An arginine on a target loop, flanked by another arginine and an aspartate, formed the most distinctive feature of this site on an OmpA family protein from Saprospirales. The binder was a helical miniprotein of 82 residues. All structures and effects on binding described here were a model's predictions, plausible but never measured.

Target sequence: MSKPTWPASNSGCPEIKDQDKDGVEDANDPCPTVAGKFNGCPDTDGDGIADNLDKCPNTPGVAANKGCPEIKVEDKKVLDVAMRAVQFETATSTITKASYKNLDAVVSVLNKYPEMMVSIEGNTDNVGEPDRNQKLSERRAKACMDYLISKKIAANRLSSKGNGENNPIGDNKTKEGRQQNRRTEFNPIWR

Starting binder: DREKEIIKIAKKFLKSEEAKKNKDEILENAIKGNYSPEIINGELKKAGLPELKNKEDSDFYFYLIYEALDDDDPLEALLKKQ

That arginine was the target's Arg182, and its neighbours were Arg178 and Asp125. Below, residues numbered above 82 belong to the target and all others to the binder. Each variant was compared with the parent sequence, the best design up to that point.

## Variant 1: Phe62His/Tyr63Trp

In the binder's fourth helix, Phe62 rested against the target's Val127 and Gly128, while Tyr63 touched Gly128 and Arg132 and hydrogen-bonded to the Glu129 backbone. The predicted effect of the paired edits was negative. No reliable pose emerged, and neither edit could be blamed individually.

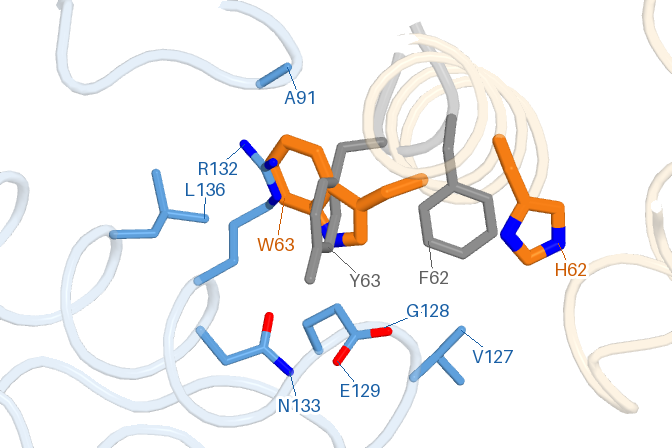
Phe62His/Tyr63Trp near Val127, Gly128 and Arg132, with old side chains gray, new ones orange and target residues blue. Throughout, dashed lines are the polar contacts of just the one model drawn; the description keeps to bonds found in a majority of the models.

## Variant 2: Phe60Leu/Phe62Leu/Leu78Arg

Phe60 lay against Ala91, Phe62 covered Val127 and Gly128, and Leu78, in the fifth helix, grazed Thr90. The modelled interaction got weaker. Arg78 reached Gln87 and Gln179, but the new leucines made only glancing contacts, the binder shifted, and Tyr63 lost its backbone hydrogen bond. The aromatic rings may have helped seat the helix.

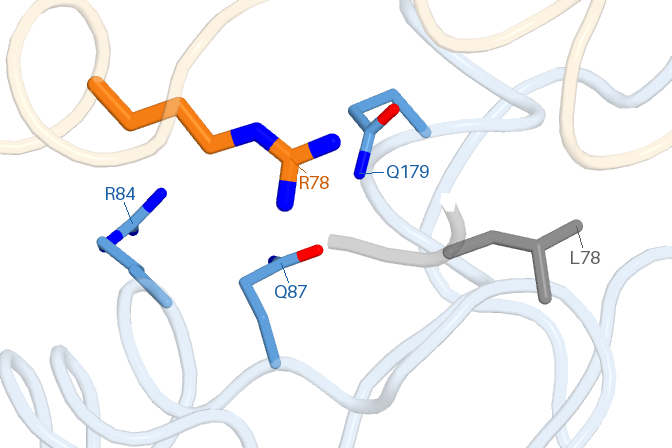
Leu78Arg near Arg84, Gln87 and Gln179, with the old binder laid onto the new pose.

## Variant 3: Lys15Glu

Lys15, in the first helix, had no consistent target contact. Reversing its charge was predicted to be neutral. Glutamate found no partner either, as suited a position outside the interface.

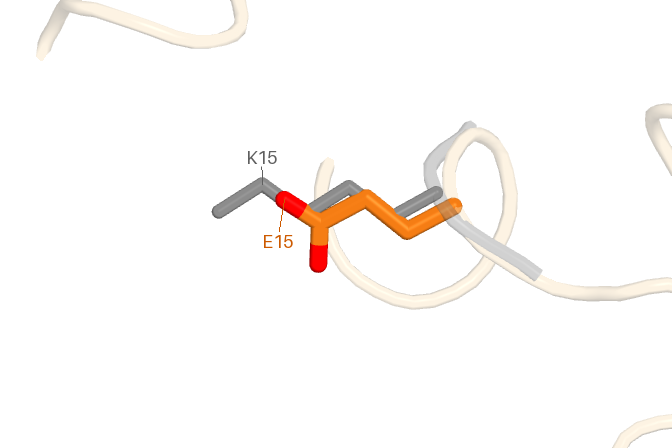
Lys15Glu, with no target residue near enough to draw.

## Variant 4: Ala77Arg

Ala77, in the fifth helix, made no lasting contact with the target. With arginine there, the design was more likely to bind, by the model, and became the parent sequence. Arg77 hydrogen-bonded to Gln87 and the Phe88 backbone and leaned on Thr96, while Lys81 gained a salt bridge to Glu89. The long side chain apparently reached polar groups that alanine could not.

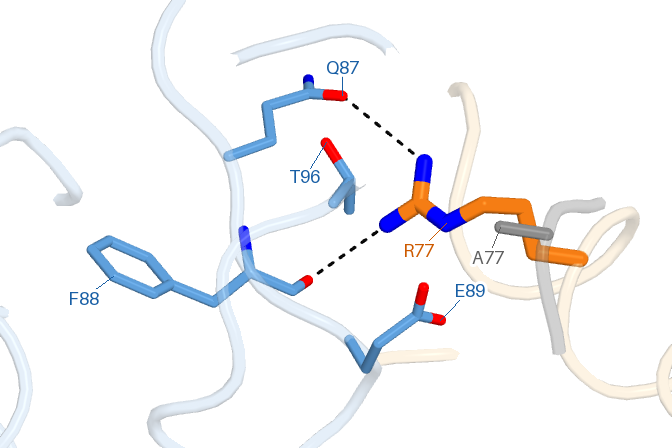
Ala77Arg beside Gln87, Phe88, Glu89 and Thr96.

## Variant 5: Tyr66Trp/Asp72Glu/Leu78Met

Tyr66, in the fourth helix, hydrogen-bonded to Asp125 and Arg182 and lay against Asp125 and Val127. Asp72 formed a salt bridge with Lys175, and Leu78 brushed Thr90. The predicted effect was positive, and all three edits were carried forward.

Trp66 gave up the Arg182 bond but kept the other contacts and added packing against Arg178. Glu72 only skimmed Lys175, Met78 settled on Thr90, and Tyr63 gained a hydrogen bond to Asn133. The broader indole ring could have helped, although this variant did not isolate it.

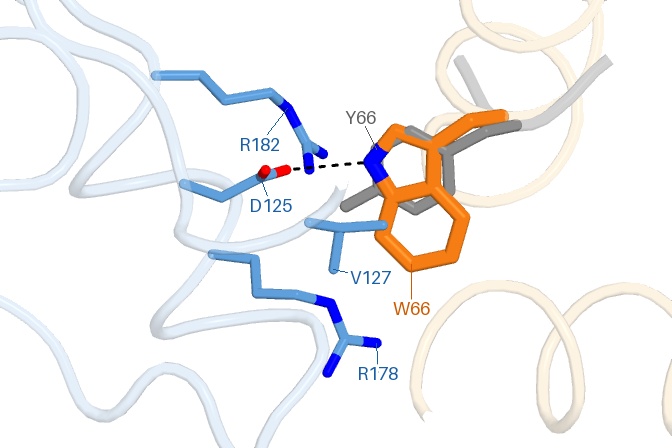
Tyr66Trp among Asp125, Val127, Arg178 and Arg182.

## Variant 6: Glu67Asn

Glu67, in the fourth helix, paired with Arg140 and hydrogen-bonded to the Ala91 backbone. Asparagine was predicted to be strongly deleterious, and the model could no longer place the binder confidently. A shorter, uncharged side chain presumably could not serve both partners.

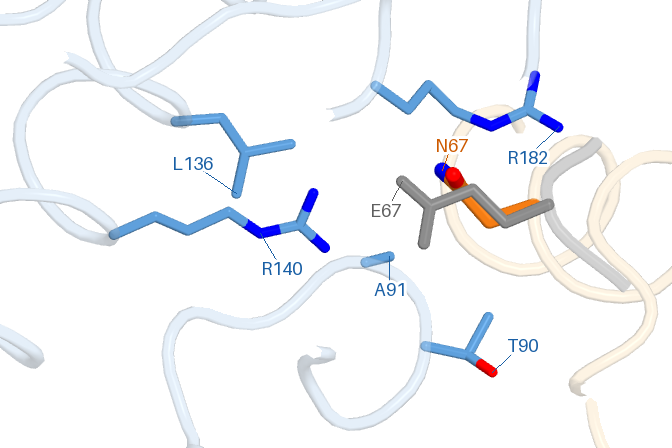
Glu67Asn near Thr90, Ala91 and Arg140.

## Variant 7: Asp73Tyr

Asp73, in the fifth helix, made only slight contact with Gln87. This variant was less likely to bind, by the model. Tyrosine packed against Gln87, while the binder's Tyr35 lost touch with Gly128. These changes did not clearly explain the result.

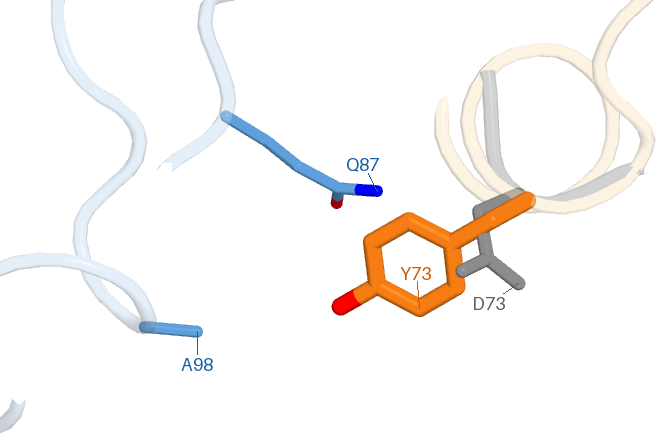
Asp73Tyr near Gln87 and Ala98.

## Variant 8: Tyr63Phe

Tyr63 now touched Ala91, Gly128, Arg132, Asn133 and Leu136, and hydrogen-bonded to Asn133 and the Glu129 backbone. Without its hydroxyl, the modelled interaction got weaker. Phenylalanine retained only the Ala91 contact, suggesting that the hydrogen bonds also held the ring in place.

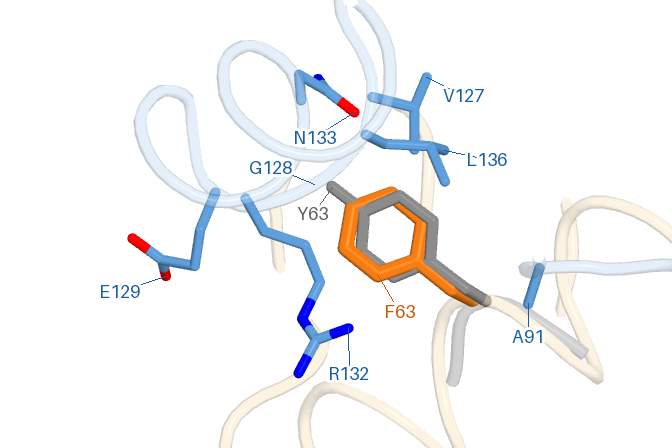
Tyr63Phe among Ala91, Glu129, Arg132, Asn133 and Leu136.

## Variant 9: Glu72Asp

Glu72 lay at the edge of contact with Lys175. Restoring aspartate had essentially no predicted effect, so the parent sequence stayed. The salt bridge returned, but exposed ion pairs often contribute little because water competes for both charges.

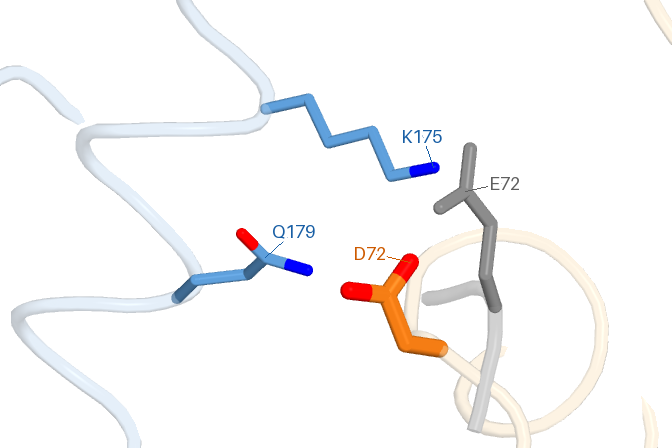
Glu72Asp near Lys175 and Gln179.

## Variant 10: Arg77Glu

In the parent sequence, Arg77 hydrogen-bonded to Gln87 and the Phe88 backbone and formed a salt bridge with Glu89. The charge reversal left the design much less likely to bind, by the model. Glu77 held no steady contact, and Met78 came off Thr90. A carboxylate could not replace arginine's hydrogen-bond donors and was probably repelled by Glu89.

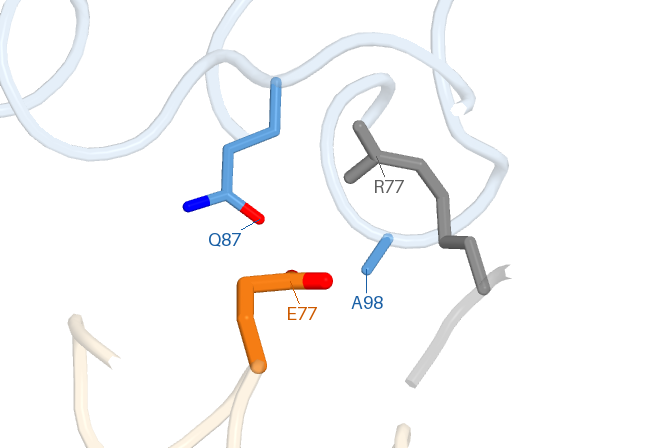
Arg77Glu near Gln87 and Ala98, with the old binder laid onto the new pose.

## Variant 11: Tyr63Trp

Tyr63, with its bonds to Asn133 and the Glu129 backbone, was now exchanged for tryptophan alone. The predicted effect was strongly negative. Trp63 touched Ala91, Arg132 and Asn133 but made neither hydrogen bond, and the binder's Lys23 came near the like-charged Lys175. Together with phenylalanine, this suggested that the site needed tyrosine's particular shape and hydroxyl.

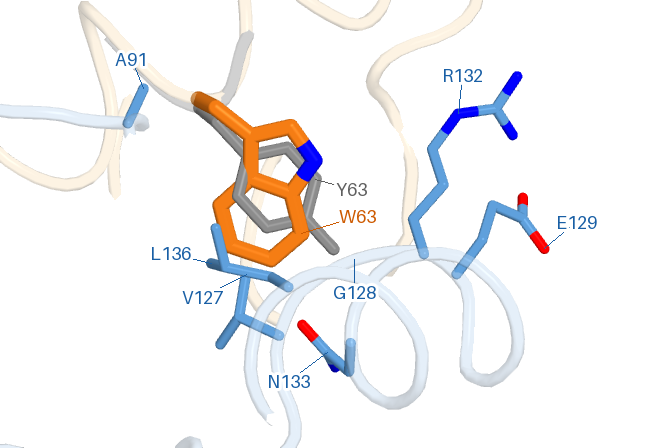
Tyr63Trp among Ala91, Glu129, Arg132 and Asn133.

## Variant 12: Trp66Asn

Trp66 spread across Asp125, Val127 and Arg178 and hydrogen-bonded to Asp125. With asparagine, the modelled interaction got far weaker, and no dependable pose was found. Asparagine can donate hydrogen bonds too, so the missing reach and ring surface were the likelier cause.

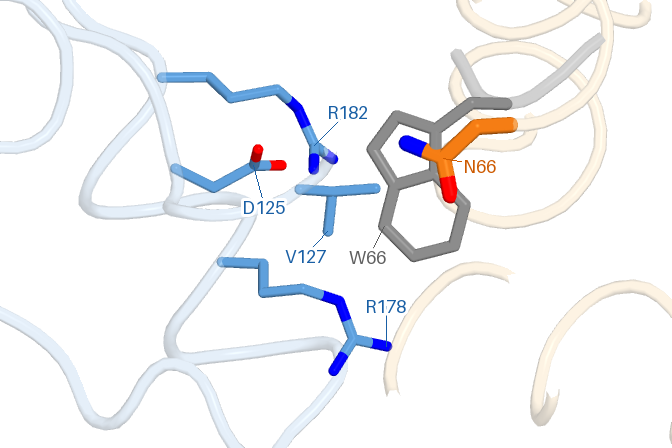
Trp66Asn near Asp125, Val127, Arg178 and Arg182.

## Variant 13: Asp70Glu

Asp70, in the fourth helix, formed salt bridges with Arg178 and Arg182 despite the nearby negative Asp125. It also packed against Arg182 and made a backbone hydrogen bond with it. Lengthening the side chain was predicted to be highly deleterious. Both salt bridges survived, but the backbone bond and packing disappeared, as did Trp66's packing on Asp125 and Met78's on Thr90. The extra methylene probably spoiled a close fit.

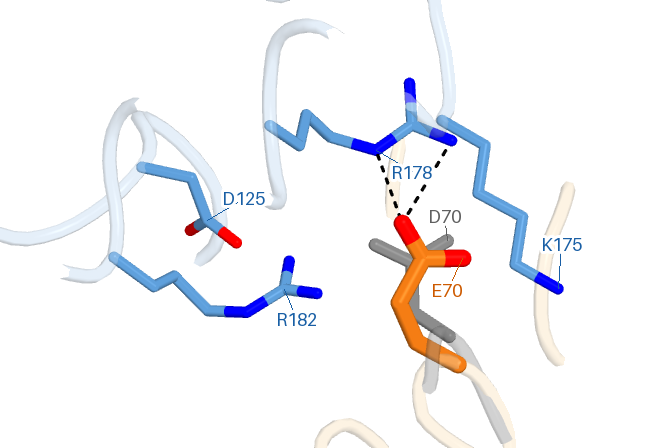
Asp70Glu among Asp125, Arg178 and Arg182.

## Variant 14: Met78Leu

Met78 rested on Thr90. On the return to leucine, the modelled interaction got stronger, giving a new parent sequence. Leu78 itself hardly touched Thr90, but Pro74 regained its packing and backbone hydrogen bond there, while Tyr63 lost contact with Gly128. Leucine perhaps let the fifth helix sit better against the target loop.

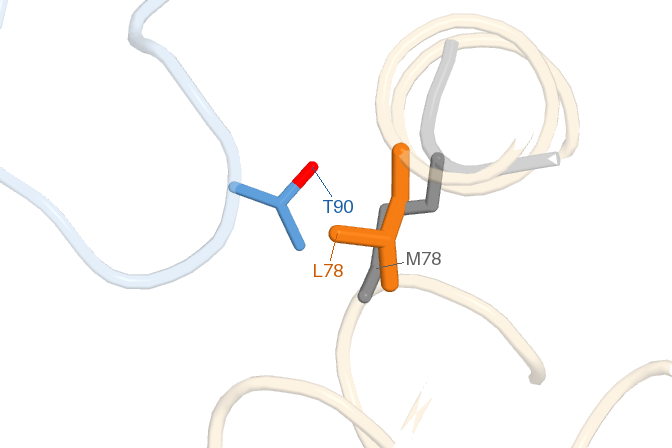
Met78Leu beside Thr90.

## Variant 15: Glu72Asp/Pro74Ser

In this parent sequence, Glu72 formed a salt bridge with Lys175, and Pro74 lay against Thr90 and made a backbone hydrogen bond with it. The pair of edits was predicted to be beneficial and was kept.

Asp72 preserved the salt bridge and Ser74 the hydrogen bond. Leu78 now packed on Thr90 and Tyr63 on Gly128, although Asp71 lost its salt bridge to Arg182 and Tyr35 its bond to the Glu129 backbone. The earlier neutral prediction for Glu72Asp pointed toward serine as the cause, but that test used a different parent sequence.

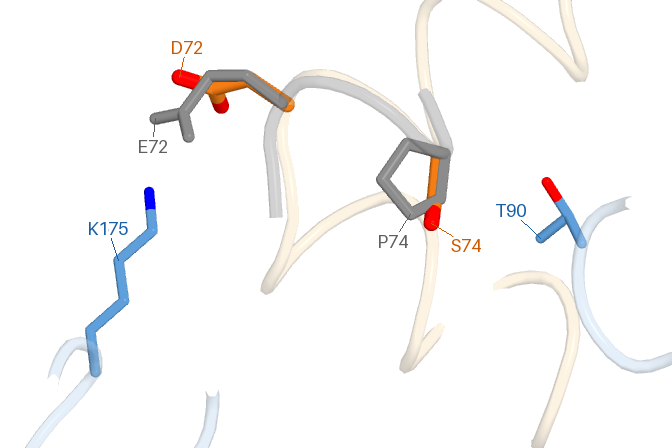
Glu72Asp/Pro74Ser near Lys175 and Thr90.

## Variant 16: Leu64Val/Trp66Val/Asp70Gln

Along the fourth helix, Leu64 covered Thr90 and Ala91, Trp66 spanned Asp125, Val127 and Arg178, and Asp70 bridged Arg178 and Arg182. The combination was less likely to bind, by the model. The binder shifted, with Val64 touching only Ala91, Val66 only Val127, and Gln70 only Arg182. A new salt bridge from Glu3 to Arg139 apparently could not offset the lost packing and charge pairing.

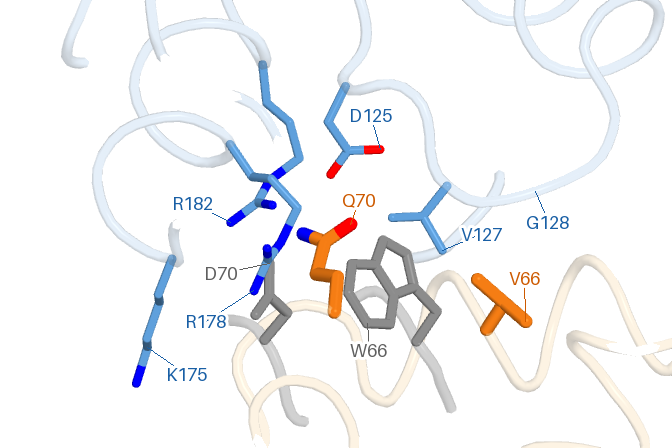
Trp66Val and Asp70Gln near Asp125, Val127, Arg178 and Arg182.

## Variant 17: Asp70Pro

Asp70 still held both arginines and its backbone bond with Arg182. Proline had a severely negative predicted effect, leaving no trustworthy pose. It removed the charge and, being rigid and without an amide hydrogen, may also have distorted the helix.

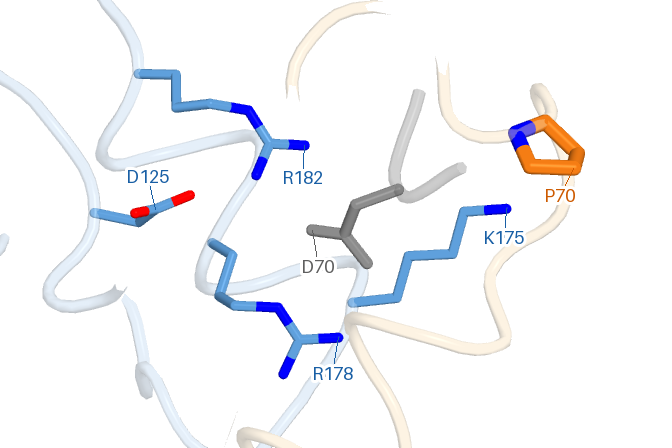
Asp70Pro near Asp125, Arg178 and Arg182, with the variant laid onto the earlier design's pose.

## The resulting design and what the site favored

The best design was variant 15, which differed from the start by Tyr66Trp/Pro74Ser/Ala77Arg. It had a confidently modelled interface and was predicted to be far more likely to bind than the starting sequence.

Final binder: DREKEIIKIAKKFLKSEEAKKNKDEILENAIKGNYSPEIINGELKKAGLPELKNKEDSDFYFYLIWEALDDDDSLERLLKKQ

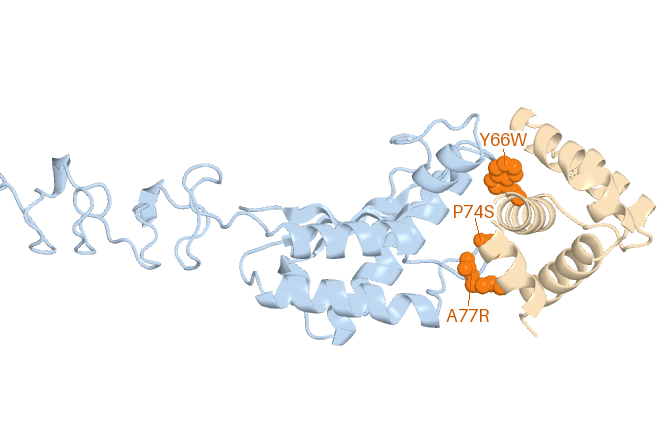
The final complex, with the target pale blue, the binder pale orange and side chains that differ from the start as orange spheres.

The predictions favored an interface carried by the binder's fourth helix. They called for tyrosine at 63 to bond with the target's Asn133 and Glu129 backbone, and a large aromatic donor, probably best tryptophan, at 66 over Asp125 and Val127. Glutamate suited position 67, facing Arg140, and the shorter aspartate suited 70, against Arg178 and Arg182. Phe60, Phe62 and Leu64 supplied packing, although they were only edited in combinations.

In the fifth helix, the model favored arginine at 77 for the Gln87 to Glu89 loop, leucine at 78 and, less certainly, serine at 74 beside Thr90. Either acid served at 72. The predictions argued against other aromatics at 63, small residues at 66, loss of charge at 67, longer or uncharged residues at 70, tyrosine at 73 and an acid at 77.